The starting design is a 66-residue minibinder that lays two helices against dephospho-CoA kinase from Bradyrhizobium, the enzyme that completes coenzyme A synthesis.

Target: MERYGGGAIIVADYDSAWPRMFEQERAKLEEVLGALVVGIEHVGSTAVPGLAAKPIIDLALGVNDLNEAEGRCIAALPALGYSYMPEYRSWLPDELFFRKGAAGPWTHHVHVMEPSAPAWQRRLLFRDYLRAHPDAVEAYVDLKRTLATTFKDDIAAYRNGKDAFVQDILTKAAQWRASQSQRS

Starting binder: QEESSDDEEIDALMKEMEELKRYILELLRRRQEGGGEDNEEIDEELEEAMRMLFQNYNYFRTYPLR

Predicted structure:
Amino acid sequence: MERYGGGAIIVADYDSAWPRMFEQERAKLEEVLGALVVGIEHVGSTAVPGLAAKPIIDLALGVNDLNEAEGRCIAALPALGYSYMPEYRSWLPDELFFRKGAAGPWTHHVHVMEPSAPAWQRRLLFRDYLRAHPDAVEAYVDLKRTLATTFKDDIAAYRNGKDAFVQDILTKAAQWRASQSQRS
Amino acid sequence: QEESSDDEEIDALMKEMEELKRYILELLRRRQEGGGEDNEEIDEELEEAMRMLFQNYNYFRTYPLR
Repeated sequence: MERYGGGAIIVADYDSAWPRMFEQERAKLEEVLGALVVGIEHVGSTAVPGLAAKPIIDLALGVNDLNEAEGRCIAALPALGYSYMPEYRSWLPDELFFRKGAAGPWTHHVHVMEPSAPAWQRRLLFRDYLRAHPDAVEAYVDLKRTLATTFKDDIAAYRNGKDAFVQDILTKAAQWRASQSQRS
Repeated sequence: QEESSDDEEIDALMKEMEELKRYILELLRRRQEGGGEDNEEIDEELEEAMRMLFQNYNYFRTYPLR
């Protein structure tokens, strides 16, 4: 098993520039894709203030029809420096994956999907819950750092520990969202 | 590109899942063509390989939430 992060797992402090990097890239994506885009959301750890993360901006790019969008995204996104990873879709058929920075370092991930896809709602729910729960953010930061120290030579154990937390947060977030909709 | 820690993780994960998939397909082929002789051993290997693939896949589909 190869070590995570080339032999070191990196958990960088939250960078207040990350929202601006997202907005700059959102504008570029909207410009090159035009009416194809139905919405773009900042997702992943860099979308959550205070959440230590790797400095990769994850964008969820919404389209009305993924099959119609695929060819147009593949044609347009290289002009912004994106590389398409087609094998991603073979495992997750409801989204396309593009990454910016092939010459290194990678700086942005674009996930193209229909907003009706469960992954769209799941990523927003995770983000929104953490934005509202600073104690959960602190717990996630502590977990990432503990796992990195404890399992520096066992990337599978590191990955498994993060998965358990993410599933727990999604469960709590669903309960939190349901309690909000029942308040009157 | 090899120097980005996040993309090294996703690249390694994809490679592991593809290798497990190929191994599972080979086990299934041996099971079907082998006439039943080694089926208990093959089934044990298949169960373990599928467990590993499912664990990696579950991490993969939640990868953007890190």

Both binder helices surround the target's W91, using M14, M17, E18 and K21 from the first and L53, Y57 and F60 from the second. Near the binder's C-terminus, L65 nestles among the target's R123, F126, V166 and L170. Toward the other end, the binder's acidic D6, D11 and E16 form salt bridges with the target's K54, R99 and R159, respectively.

All structures and outcomes here come from computer predictions, not measurements. Each round makes replacements in the binder and compares the result with the incumbent, the best design so far.

## Round 1

Does S4I/E9F/L13Y strengthen predicted binding? No, it gets weaker. The binder's I4 gains contact with the target's I9 and I155, F9 shifts from the target's R159 to I155 and Y158, and Y13 leans on R159. The added contacts don't explain the decline, though removing an acid beside an arginine may contribute.

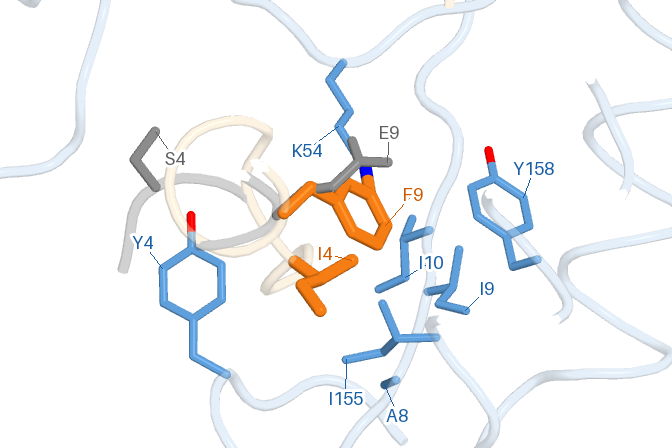
S4I and E9F near the target's I9, I155 and Y158, with the old binder laid onto the new pose, old side chains gray, new ones orange and target residues blue. In every panel, a dashed line is a polar contact in that particular model; the discussion ignores those that don't recur across predictions.

## Round 2

Would D7W/Y59F/R66M strengthen the modelled grip? No, it stays roughly where it was. The binder's W7 trades hydrogen bonds to the target's W106 and H109 for contact with its Y4. Lacking a hydroxyl, F59 loses the bond to the target's K162 and rests against D163, while M66 remains loosely engaged. Gains and losses may cancel, and the incumbent stays.

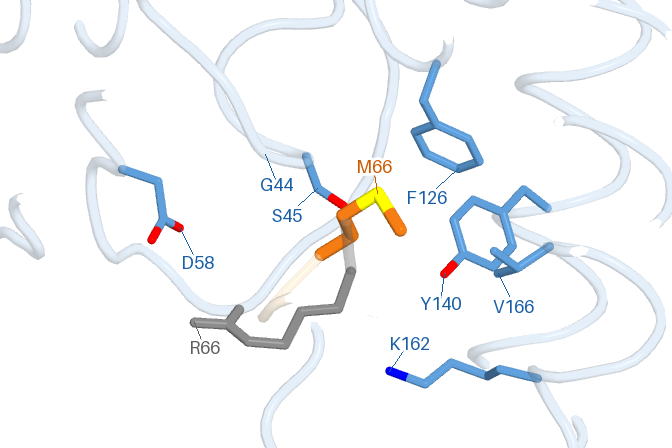
R66M near the target's S45, Y140, K162 and V166.

## Round 3

Would the D7Y/D11Y/L65M variant hurt the grip? Yes, predicted binding falls sharply, and the binder cannot be placed reliably. Tyrosine cannot keep binder D11's salt bridge to the target's R99, a plausible cost. But binder D7's hydrogen bonds and L65's pocket are also affected, so no single replacement can be blamed.

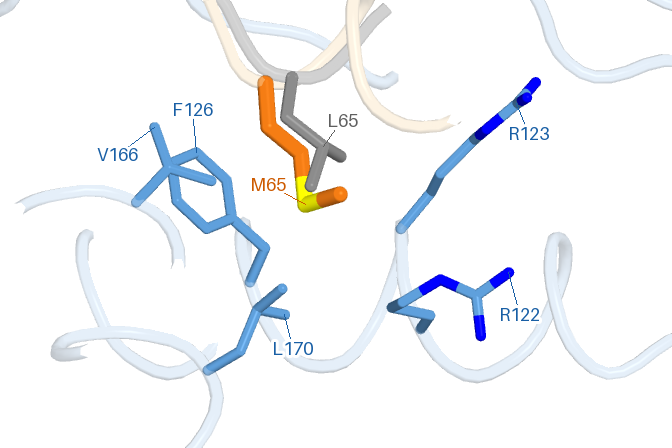
L65M among the target's R122, R123, F126, V166 and L170.

## Round 4

Does S5E/M17E improve predicted binding? No, it makes it much worse, leaving the pose uncertain. The binder's S5 has no stable contact to lose, whereas M17 lies against the target's W91. Putting a charge against that aromatic ring is the likelier problem.

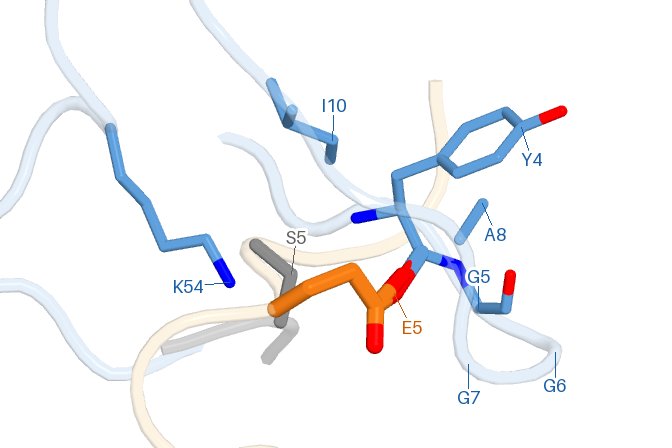
S5E near the target's Y4, G5, G6 and K54.

## Round 5

Is D7N/E9R/Y63W bad news for binding? Yes, it is predicted to suffer badly, and no dependable pose emerges. In the incumbent, binder E9 touches the target's R159, so an arginine there could be repelled. The binder's D7 and Y63 both meet the target's H109, and altering them together may add to the damage.

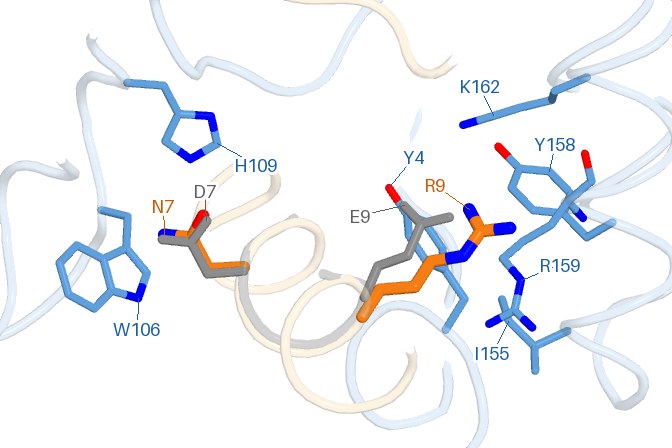
D7N and E9R near the target's W106, H109 and R159, with the variant laid onto the earlier pose.

## Round 6

Does S4K/M14K/N58D hurt predicted binding? Yes, severely, and the binder's placement becomes unreliable. Of these binder residues, only M14 has lasting contacts in the incumbent, with the target's E87 and W91. Lysine might pair with the glutamate, but its charge probably suits the tryptophan face poorly.

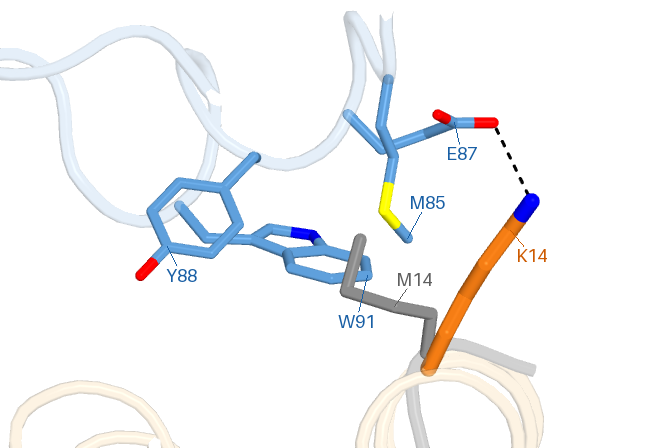
M14K beside the target's M85, E87, Y88 and W91.

## Round 7

Does E8D/E9H/L53F strengthen computed binding? No, it weakens. The binder's D8 only grazes the target, H9 touches its I155 and R159, and F53 keeps leucine's contact with its W91. However, binder E18 loses its hydrogen bond to W91. The bulkier F53 may disturb that cluster, and histidine gives up the negative charge beside R159.

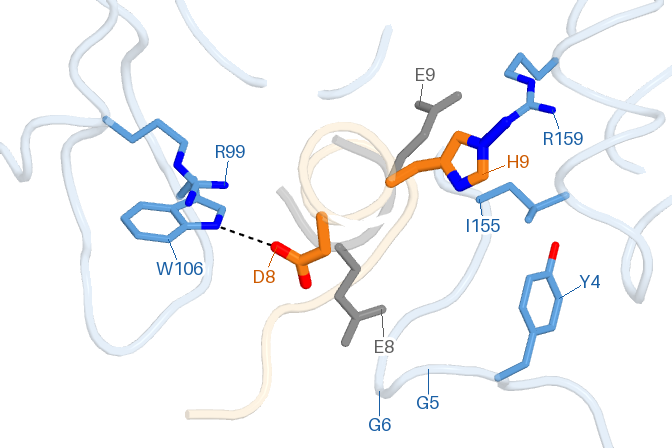
E9H and E8D near the target's R99, W106, I155 and R159.

## Round 8

Would F60I/T62K strengthen the grip? No, the predicted grip weakens greatly, with no trustworthy pose. The binder's F60 fits against the target's Y88, W91 and L92, and a shorter, branched isoleucine probably fills that space poorly. Binder T62 only brushes the target's Q167, but lysine adds a charge whose effect cannot be separated out.

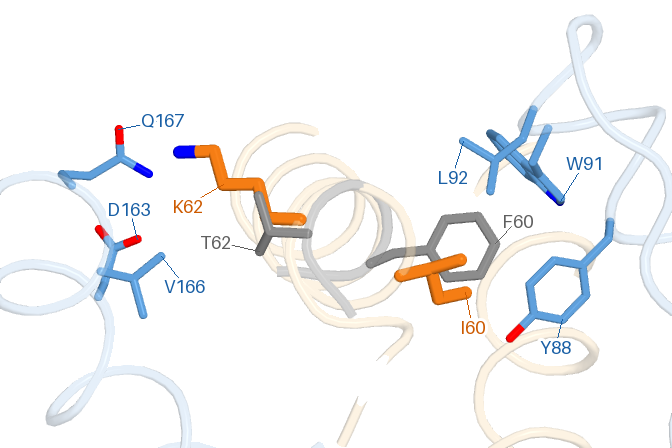
F60I and T62K near the target's Y88, W91, L92 and Q167.

## Round 9

Would the E19A/F54P variant hurt the grip? Yes, predicted binding drops steeply and the pose is in doubt. Neither binder residue has a lasting target contact, so lost contacts offer no explanation. Proline lacks the backbone hydrogen a helix needs, and may distort the second helix just beside the binder's L53 and Y57.

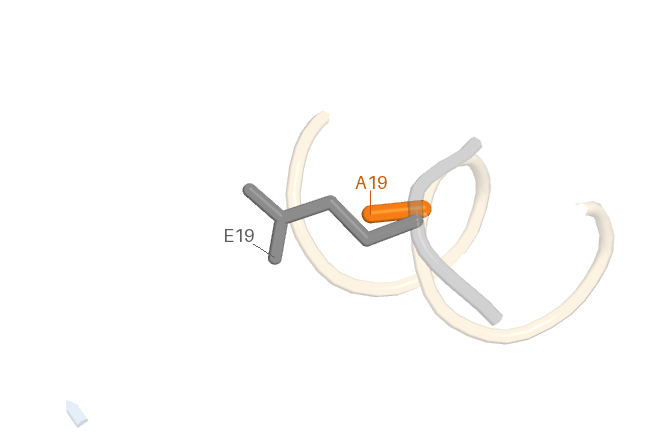
E19A with the variant laid onto the earlier pose and no target residue close enough to draw.

## Round 10

Does L13Q/N58H improve predicted binding? No, it makes it worse. The binder's Q13 sits more firmly against the target's R159 than leucine does, and H58 gains glancing contact with its D163 and Q167. The pose shifts as well, and these small gains don't explain the decline.

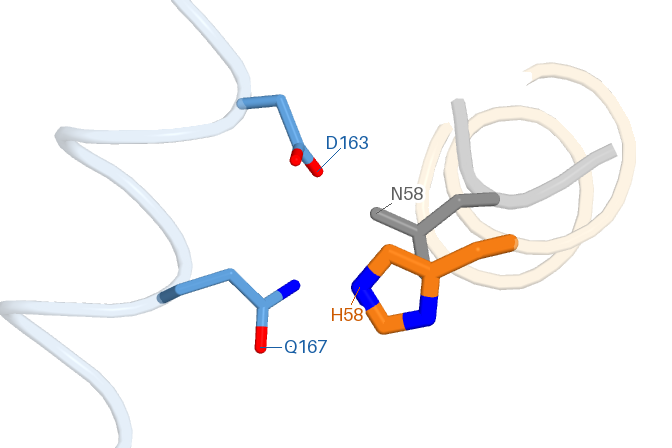
N58H near the target's D163 and Q167.

## Round 11

Is F60M/L65K bad news for binding? Yes, the prediction is far worse. The binder adopts a different pose in which neither new residue holds the target. Methionine removes the ring beside the target's Y88 and W91, while lysine brings positive charge to a greasy pocket edged by its R123. Either could dislodge the binder.

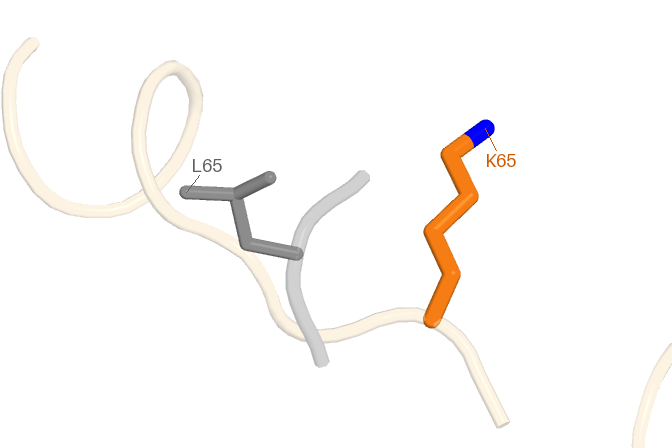
L65K with the old binder laid onto the new pose and no target residue close enough to draw.

## Round 12

Does A12N/L65M hurt predicted binding? No, it helps, and this variant becomes the incumbent. The binder's M65 keeps contact with the target's F126, V166 and L170, touches R122 in place of R123, and hydrogen-bonds through its backbone to Y140. Binder P64 gains a backbone bond to the target's S45, and binder E9 forms a salt bridge with its R159. The new N12 makes only light contact.

Flexible methionine may let the binder's tail settle better, although the pair shares the credit. Its success here also points suspicion for round 3 toward the tyrosines.

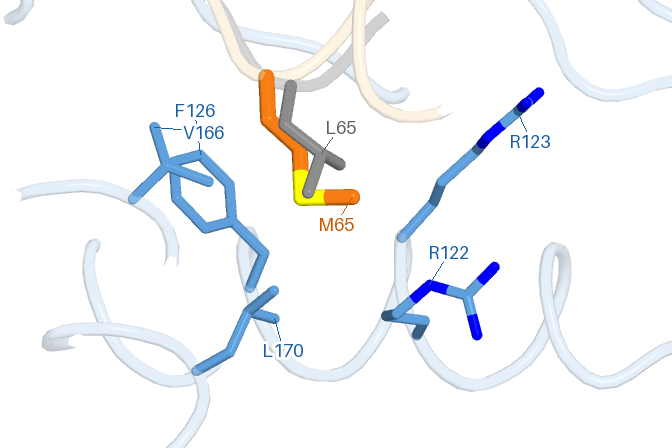
L65M in the pocket formed by the target's R122, R123, F126, V166 and L170.

## Round 13

Does D7N/F60Y/R66A strengthen predicted binding? No, it becomes far weaker, with no reliable placement. Binder D7 has no lasting contact in the new incumbent, but R66 now forms a salt bridge with the target's D163, which alanine cannot do. The hydroxyl of binder Y60 may also fit poorly among the target's Y88, W91 and L92.

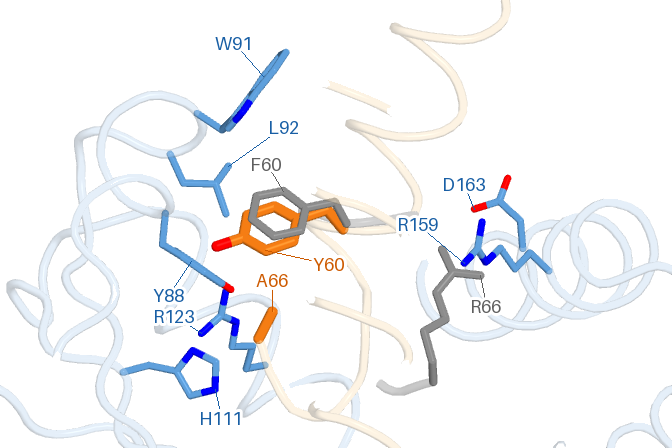
R66A and F60Y near the target's Y88, W91, L92 and D163, with the variant laid onto the earlier pose.

## Round 14

Would S4R/M17F/Q55R strengthen the modelled grip? No, it weakens it greatly. The binder's R4 and R55 only skim the target. F17 still meets the target's W91, but binder Y57 loses that contact and Y59 no longer rests against the target's K162. A rigid ring at position 17 may crowd its neighbours, and the added positive charge may be unwelcome.

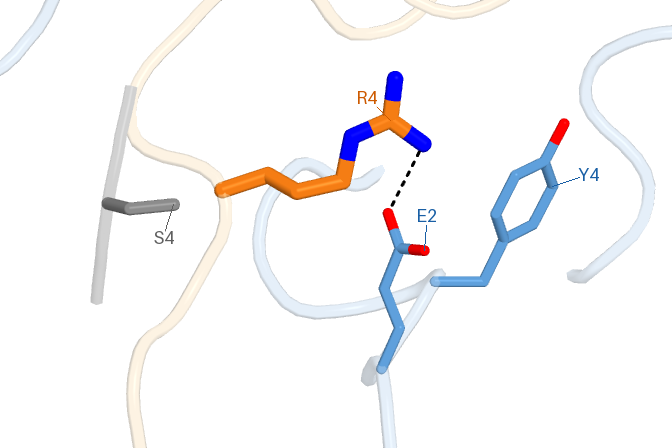
S4R near the target's E2 and Y4.

## Round 15

Would the D6S/E16R/L53G variant hurt the grip? Yes, predicted binding is much weaker, and the binder sits differently, with none of the new residues holding the target. Binder D6 already lacks a stable contact. The likelier costs are E16R, which reverses the charge facing the target's R159, and L53G, which removes a side chain from its W91 and may loosen the helix.

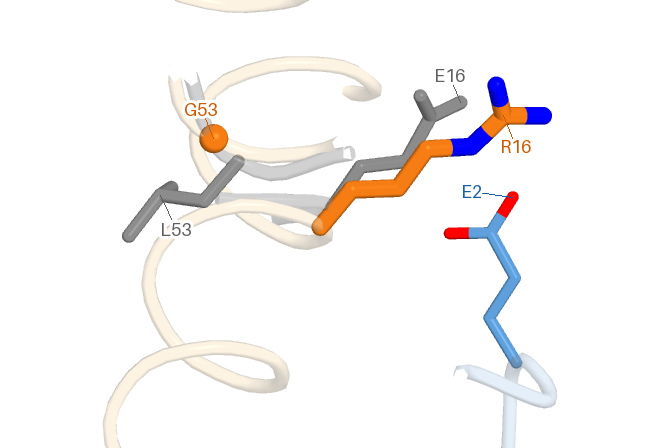
E16R and L53G with the old binder laid onto the new pose and the target's E2 drawn.

## Round 16

Does E9D/D11Y/M14N improve predicted binding? No, it is far worse, and the pose is unresolved. The binder's shorter D9 may not reach the target's K54 and R159 as glutamate does, and Y11 forfeits the salt bridge to its R99. Polar N14 replaces a greasy contact with the target's M85, E87 and W91. All are plausible costs.

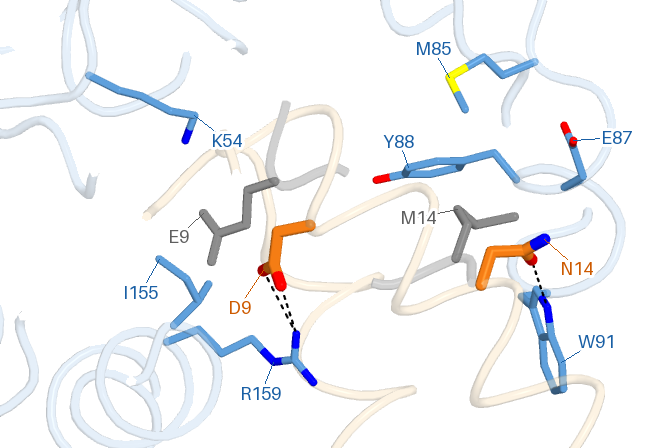
M14N and E9D near the target's K54, M85, W91 and R159.

## Round 17

Is M14L/T62N/R66Q bad news for binding? No, good news: predicted binding rises, and this variant becomes the incumbent. The binder's L14 keeps a hydrophobic contact with the target's W91, though it gives up M85 and E87. N62 hydrogen-bonds to the target's R122 and touches V166, where threonine only grazed Q167.

Binder Q66 trades the salt bridge for hydrogen bonds to the target's D163, and its backbone now bonds to Y140 as well as K144 and K162. Neutral amides may suit this region of mixed charges, but no replacement is tested alone.

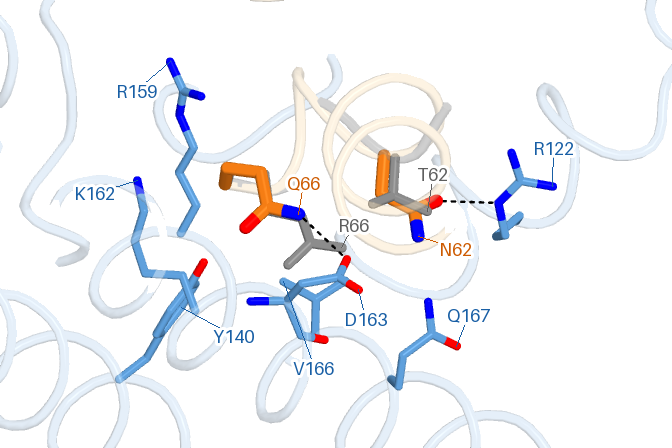
R66Q and T62N near the target's R122, Y140, K162, D163 and V166.

## Round 18

Does M17W/Q55S hurt predicted binding? Yes, badly. The binder's W17 still touches the target's W91, but E18 no longer lies against that ring, suggesting crowding, as with phenylalanine earlier. The shorter S55 loses glutamine's hydrogen bond to the target's N160, and binder E9 loses its salt bridge to the target's K54.

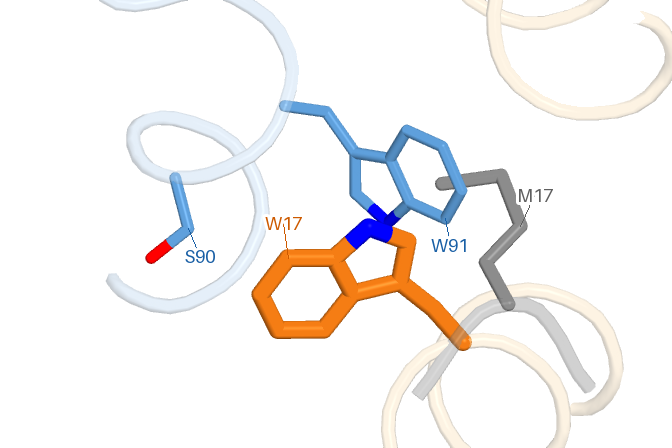
M17W beside the target's S90 and W91.

## What the predictions favor

The best design comes from round 17 and carries A12N/M14L/T62N/L65M/R66Q. Its interface is modelled with confidence, and its predicted binding is far better than the start's.

Final binder: QEESSDDEEIDNLLKEMEELKRYILELLRRRQEGGGEDNEEIDEELEEAMRMLFQNYNYFRNYPMQ

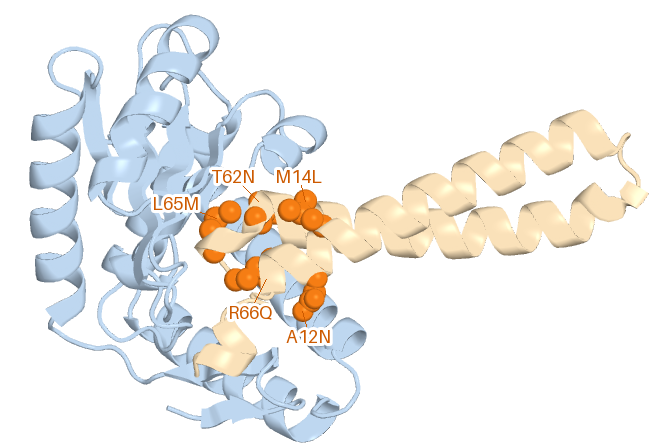
The final complex, with the target pale blue, the binder pale orange and the side chains that differ from the start as orange spheres.

Because replacements always come in groups, the lessons for single positions are inferences. The predictions favor a close hydrophobic fit around the target's Y88, W91 and L92: leucine or methionine at binder position 14, methionine at 17, leucine at 53, tyrosine at 57 and phenylalanine at 60. They also favor keeping the binder's E9, D11 and E16 opposite the target's K54, R99 and R159, and Q55 beside its N160.

At the binder's C-terminal end, the favored arrangement puts methionine 65 against the target's F126, V166 and L170. Amides at 62 and 66 bond to the target's R122 and D163, while the binder's backbone bonds to its S45, Y140, K144 and K162.

The predictions argue against charged or polar residues at binder positions 14 and 17, larger rings at 17 or 53, replacing F60, and lysine at 65. They also discourage positive charge facing the target's R159, and proline or glycine within the binder's second helix where it meets the target's W91.